A phenylalanine sits on a helix of this target, an HTH MerR-type domain-containing protein from Limosilactobacillus, flanked by a histidine, an arginine and a lysine. That patch and a neighbouring loop and helix formed the site for a 75-residue minibinder. Every structure and binding outcome here was predicted by computation, and none was measured.

Target sequence: MSEKTYTIKQVAELVNESDHTIRFYCKEGLFPFAKRDRNNVRRFTESDLEGVEIVLCLRDTGMPLADVRHYMELCTQGASTLEERLQIIRDQETRAREELEVYKQKIAHLEEKESYYVQAIEDQNGEDKCNPLMNVEMNESTGEFTEIH

Starting binder: MTEEEREQAAFERFFAFVERQLRKAADAGASDEELDELFDDLLDILVENFEPDSADKQLQVLIRILKRVKEEAHQ

The phenylalanine is target F24. The starting binder laid its second and third helices over it, touching it with L46, V47, A55, D56 and L59. Around that centre, binder D40 and D44 paired with the target's R23 and K27 region, while binder D53 and D56 both paired with target R59. Each design was made from the best so far, the incumbent, and compared with it.

## Design 1

With Q58->R and L66->Y, predicted affinity was about on par with the incumbent's. Binder position 58 had no steady target contact either way, and the tyrosine lay against target H20 as the leucine had. Binder D40 lost its hold on target R23, at no evident net cost. Neither edit was kept.

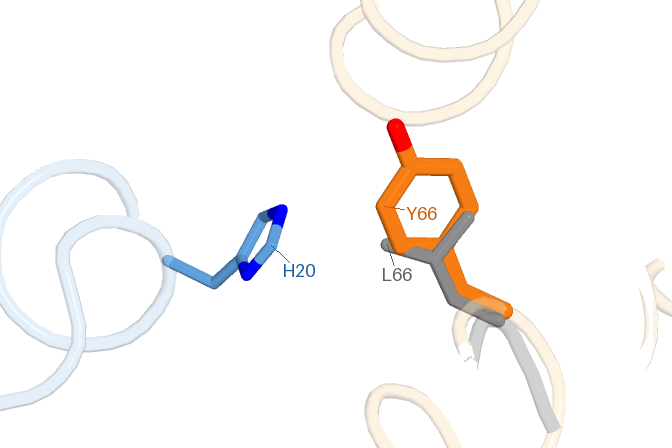
L66->Y beside target H20, with the old side chain in gray, the new one in orange and the target in blue. Dashes in these pictures mark polar contacts in a single prediction; the text follows the consensus of the predictions, so the two can differ.

## Design 2

The variant carrying D36->E, D40->A and V47->T was judged likely to bind far worse, and no reliable pose emerged. Binder D36 had only grazed target H20, but D40 had bridged R23 and K27, and V47 had rested against F24, K27 and E28. Removing that charge or putting a hydroxyl beside the aromatic ring could each have hurt. The incumbent stayed.

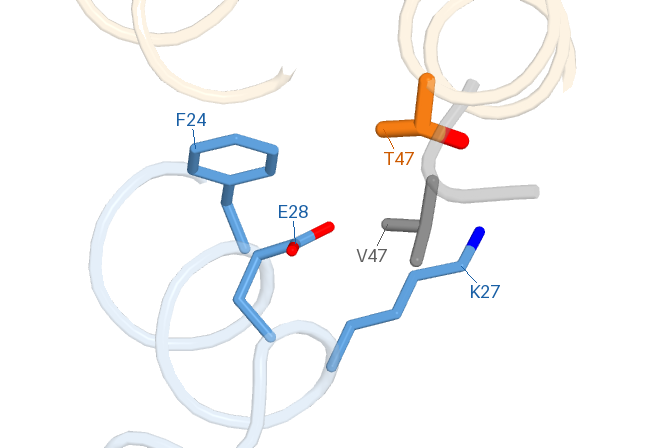
V47->T with target F24, K27 and E28.

## Design 3

With L66->Y alone, the binder was expected to bind about as tightly. Tyrosine again took over the contact with target H20, suggesting that an aliphatic or an aromatic partner served that ring equally well. The edit was left out.

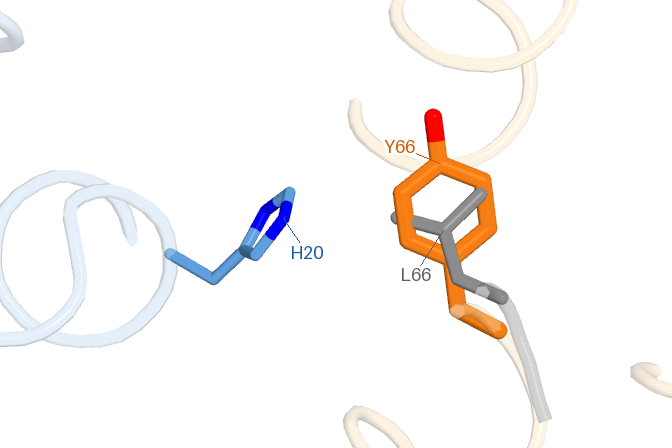
L66->Y next to target H20.

## Design 4

In the D56->A variant, modelled recognition of the target roughly equalled the incumbent's. Alanine still touched target F24 but gave up the hydrogen bond to Y25 and the salt bridge to R59. Elsewhere, binder D36 settled against target H20 and D40 let go of R23. Binder D53, which also paired with R59 in the incumbent, may have cushioned the loss. D56 stayed.

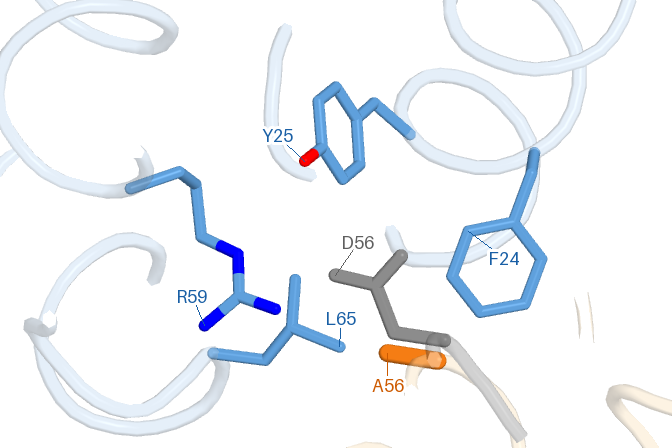
D56->A among target F24, Y25, R59 and L65.

## Design 5

F39->L, D40->P and D53->Y together gave a prediction of much weaker binding, without a dependable pose. Binder F39 had leaned on target H20, D40 had paired with R23 and K27, and D53 with R59. Proline within a helix is a natural suspect, since it lacks the backbone NH, but the edits were not separated. All were discarded.

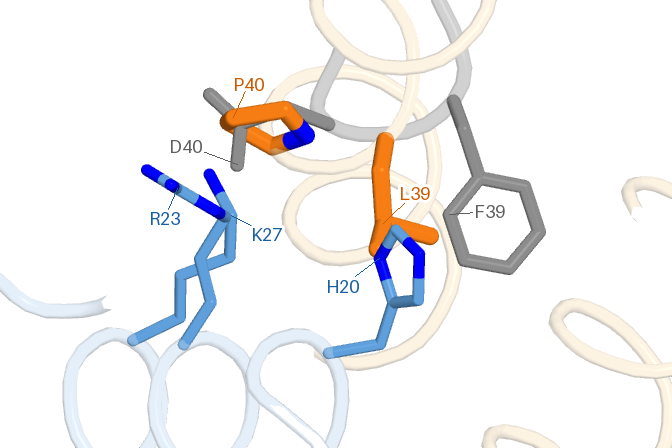
D40->P and F39->L laid onto the incumbent's pose, with target H20, R23 and K27.

## Design 6

With D53->N, L66->Y and K70->R, computed affinity improved, and this became the incumbent. The neutral N53 gave up the salt bridge to target R59 and the contact with P64, but hydrogen-bonded to the backbone of A66 as well as L65. Binder Y66 stayed on target H20, and position 70 made no steady contact before or after.

Elsewhere, binder D36 gained a salt bridge to target R23, while D56 lost its hydrogen bond to Y25 and P52 eased off L65. L66->Y alone had been neutral, which pointed to the other edits or the combination.

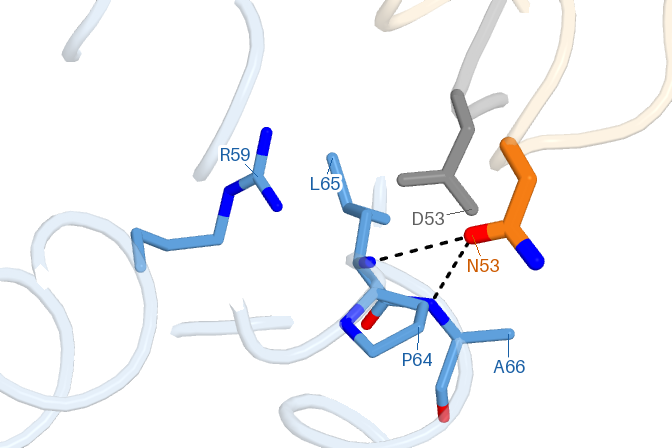
D53->N with target R59, P64, L65 and A66.

## Design 7

The D36->L, N53->V and D56->W variant was rated a far poorer binder in the model, which could not place it with confidence. The edits removed the polar groups that had engaged target H20 and R23, the L65 and A66 backbone, and R59, respectively. Greasy side chains could not replace those bonds, and tryptophan may also have been too bulky. None was kept.

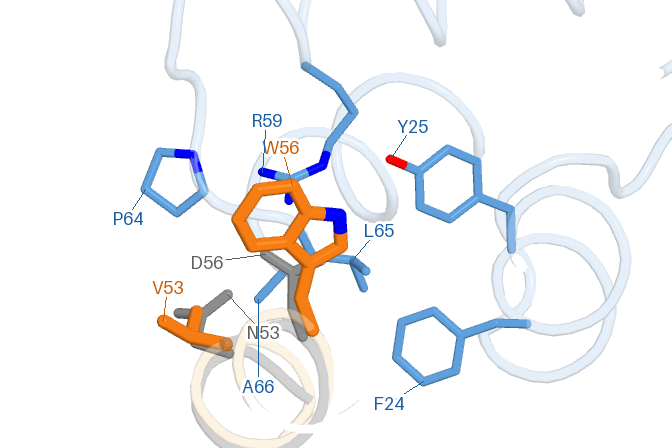
D56->W and N53->V laid onto the incumbent's pose, with target F24, Y25, R59, P64, L65 and A66.

## Design 8

With L46->V and N53->Y, the binder was expected to bind far less tightly, and its pose was uncertain. The shorter valine may have fallen short of target F24, which L46 had touched. Tyrosine was probably a poor substitute for a compact amide against the target's L65 and A66 backbone. Both were dropped, with the blame unresolved.

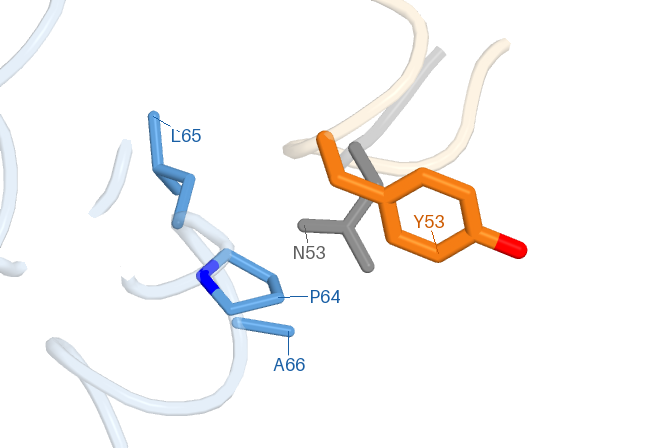
N53->Y laid onto the incumbent's pose, beside target P64, L65 and A66.

## Design 9

With D56->A on the current incumbent, predicted recognition was poorer. Alanine preserved the contacts with target F24 and L65 but lost the salt bridge to R59. Unlike in design 4, binder position 53 had no acid to offer that arginine, which plausibly explained the cost. D56 was retained.

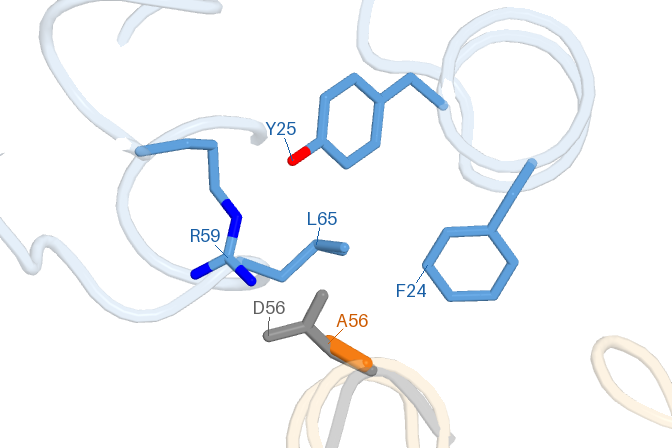
D56->A with target F24, Y25, R59 and L65.

## Design 10

The N53->D and V69->A variant was forecast to bind more strongly and became the incumbent. The restored aspartate kept the hydrogen bonds to the backbone of target L65 and A66 and nestled against P64 and L65, without regaining its bridge to R59. Binder position 69 had no steady target contact in either form. Binder L43 gained contact with target R23 and F24, while D40 lost a backbone hydrogen bond with K27.

Because position 53 had now changed in both directions within improved designs, neither amide nor acid could be called superior. The edits away from the interface may have subtly reseated the helices.

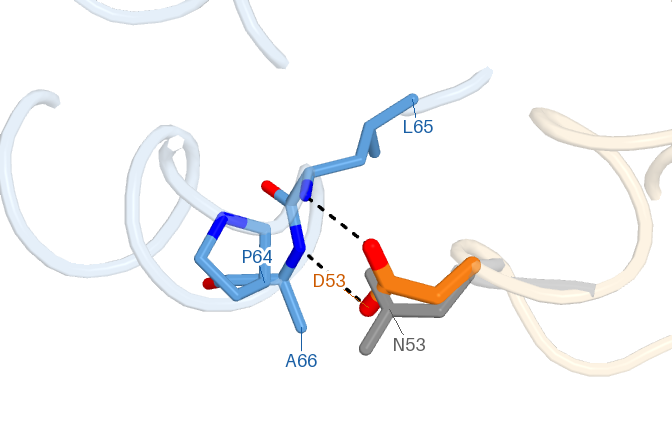
N53->D against target P64, L65 and A66.

## Design 11

With D36->E, V47->A and L59->E, affinity in silico fell steeply, and no convincing pose was found. Binder D36 had paired with target R23, close to the like charge of D19. Binder V47 and L59 had both covered target F24, so shrinking one and charging the other probably spoiled that ring's nonpolar surroundings, though neither was tested alone. The incumbent stood.

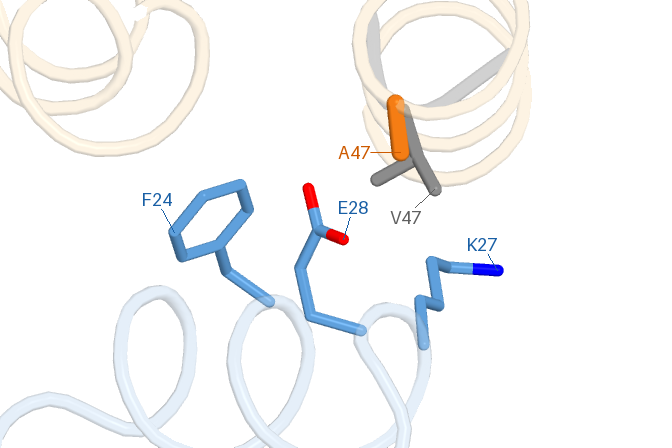
V47->A laid onto the incumbent's pose, with target F24, K27 and E28.

## Design 12

The P52->Q and Y66->H variant was judged far worse in predicted binding and was set aside. Binder P52 had only brushed the target, whereas glutamine lay against E28 and L65 and hydrogen-bonded to E28. Histidine added a hydrogen bond to the existing contact with target H20. However, binder D36, D40 and L43 all lost their interactions with target R23, which may have outweighed the new bonds.

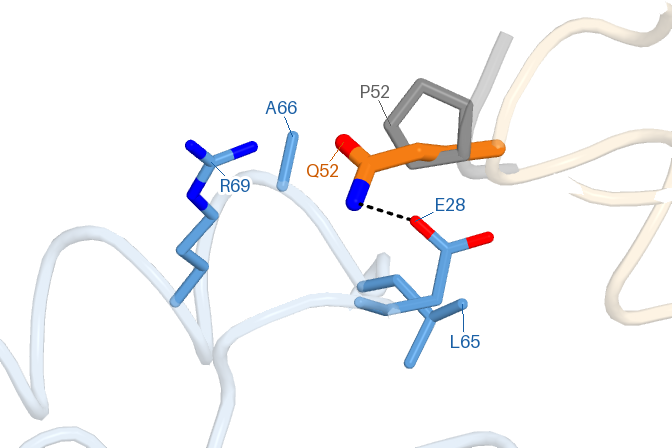
P52->Q with target E28, L65, A66 and R69.

## Design 13

With D56->A in this background, the binder was expected to bind much less tightly. Alanine kept only target F24, losing both L65 and the salt bridge to R59. Although binder position 53 was acidic again, it no longer paired with R59, so D56 was apparently needed for that job. The same edit had gone from neutral to harmful to very harmful as its surroundings changed. D56 remained.

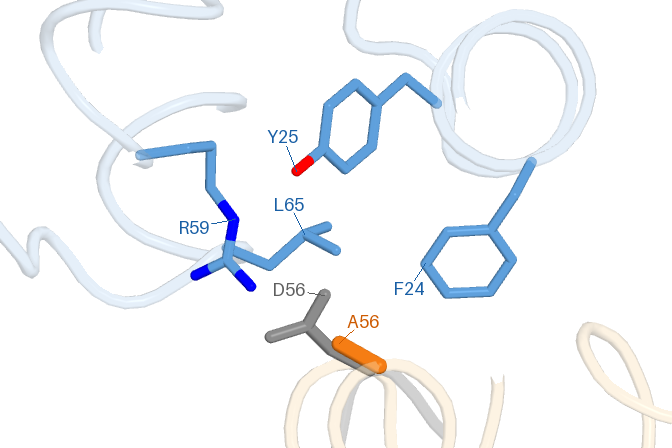
D56->A beside target F24, Y25, R59 and L65.

## Design 14

In the E19->D variant, computed recognition was about equal to the incumbent's. This position on the binder's first helix made no steady target contact with either acid, consistent with the lack of effect. The edit was not carried forward.

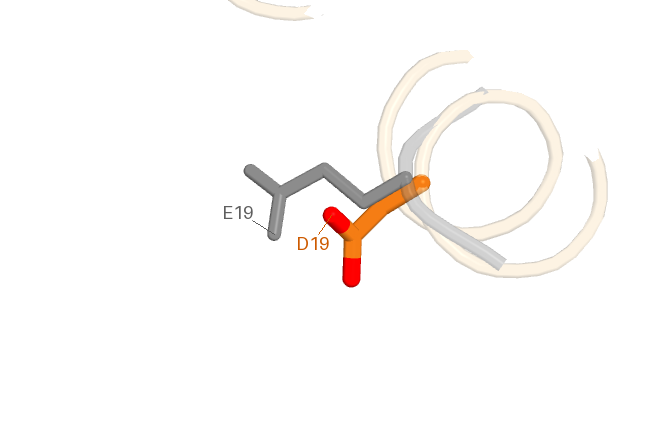
E19->D, with no target residue near enough to be drawn.

## Design 15

P52->I was predicted to strengthen binding and gave the new incumbent. Proline had merely skimmed target F24, E28, L65 and R69, while isoleucine sat firmly against E28, L65, A66 and R69. Binder D53 eased away from target P64 and L65 but kept its backbone hydrogen bonds. The branched hydrocarbon probably filled an underused hollow lined by leucine, alanine and the aliphatic stems of the charged residues.

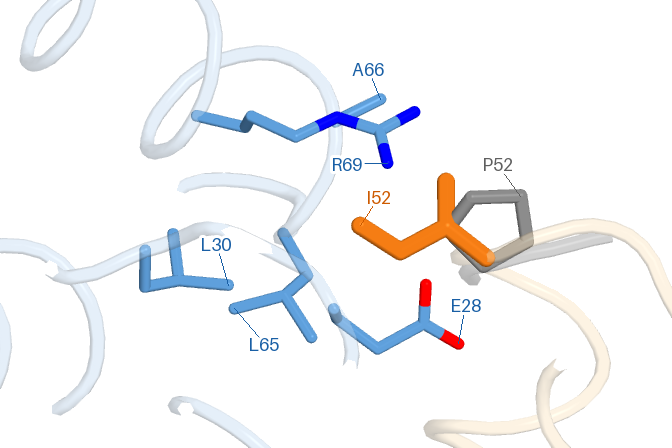
P52->I among target E28, L30, L65, A66 and R69.

## Design 16

With D40->F, modelled affinity dropped sharply, leaving no trustworthy pose. Binder D40 had formed salt bridges with target R23 and K27, and a bulky, uncharged ring could satisfy neither. This lone edit suggested that losing D40 had also contributed in designs 2 and 5. It was rejected.

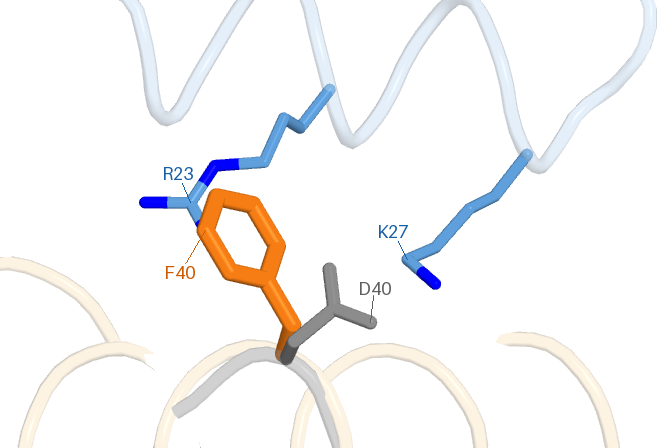
D40->F laid onto the incumbent's pose, with target R23 and K27.

## Design 17

The D44->Q variant's predicted binding was judged about equivalent. Glutamine replaced the salt bridge to target K27 with a hydrogen bond, and binder L59 picked up contact with target T21. A neutral polar partner seemed sufficient here, perhaps because binder D40 still supplied charge to that lysine. The incumbent was unchanged.

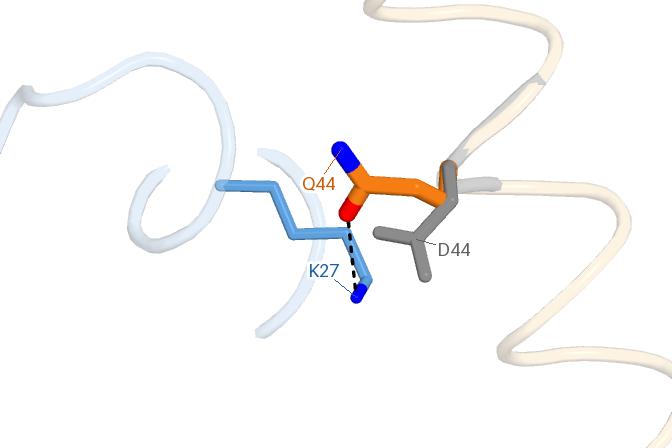
D44->Q beside target K27.

## What the target wants

The best binder was design 15, which differed from the start by P52->I, L66->Y, V69->A and K70->R. It was predicted to bind far better than the start, with a confidently modelled interface.

Final binder: MTEEEREQAAFERFFAFVERQLRKAADAGASDEELDELFDDLLDILVENFEIDSADKQLQVLIRIYKRAREEAHQ

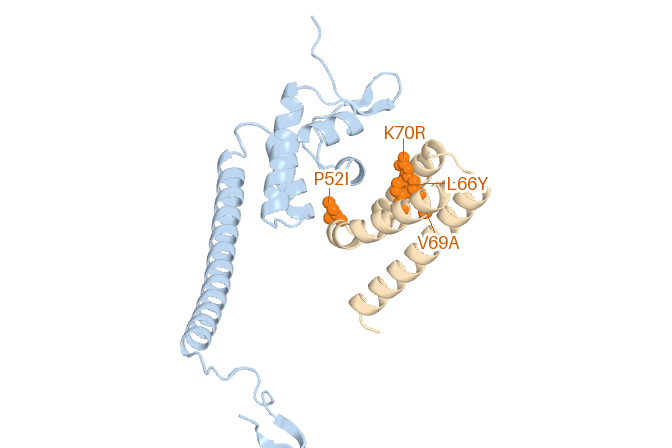
The final complex, with the target in pale blue, the binder in pale orange and the side chains that differ from the start as orange spheres.

The predictions favored a nonpolar cover for target F24, supplied by binder L43, L46, V47, A55 and L59, extended by isoleucine at 52 toward target L65 and A66. Binder F39, I63 and Y66 lay against target H20, and leucine had served as well as tyrosine at 66.

Around this centre they favored acids facing the target's basic residues: binder D40 for R23 and K27, supported by D36, and D56 for R59, especially when no other acid reached it. Position 44 accepted an acid or an amide, and position 53 suited a small aspartate or asparagine that could bond to the target's L65 and A66 backbone.

They argued against removing the acid at binder position 40 or 56. More tentatively, since those edits came in groups, they disfavored hydrophobic or bulky residues at 53, smaller or polar ones over target F24, and new hydrogen bonds gained while contact with target R23 was lost.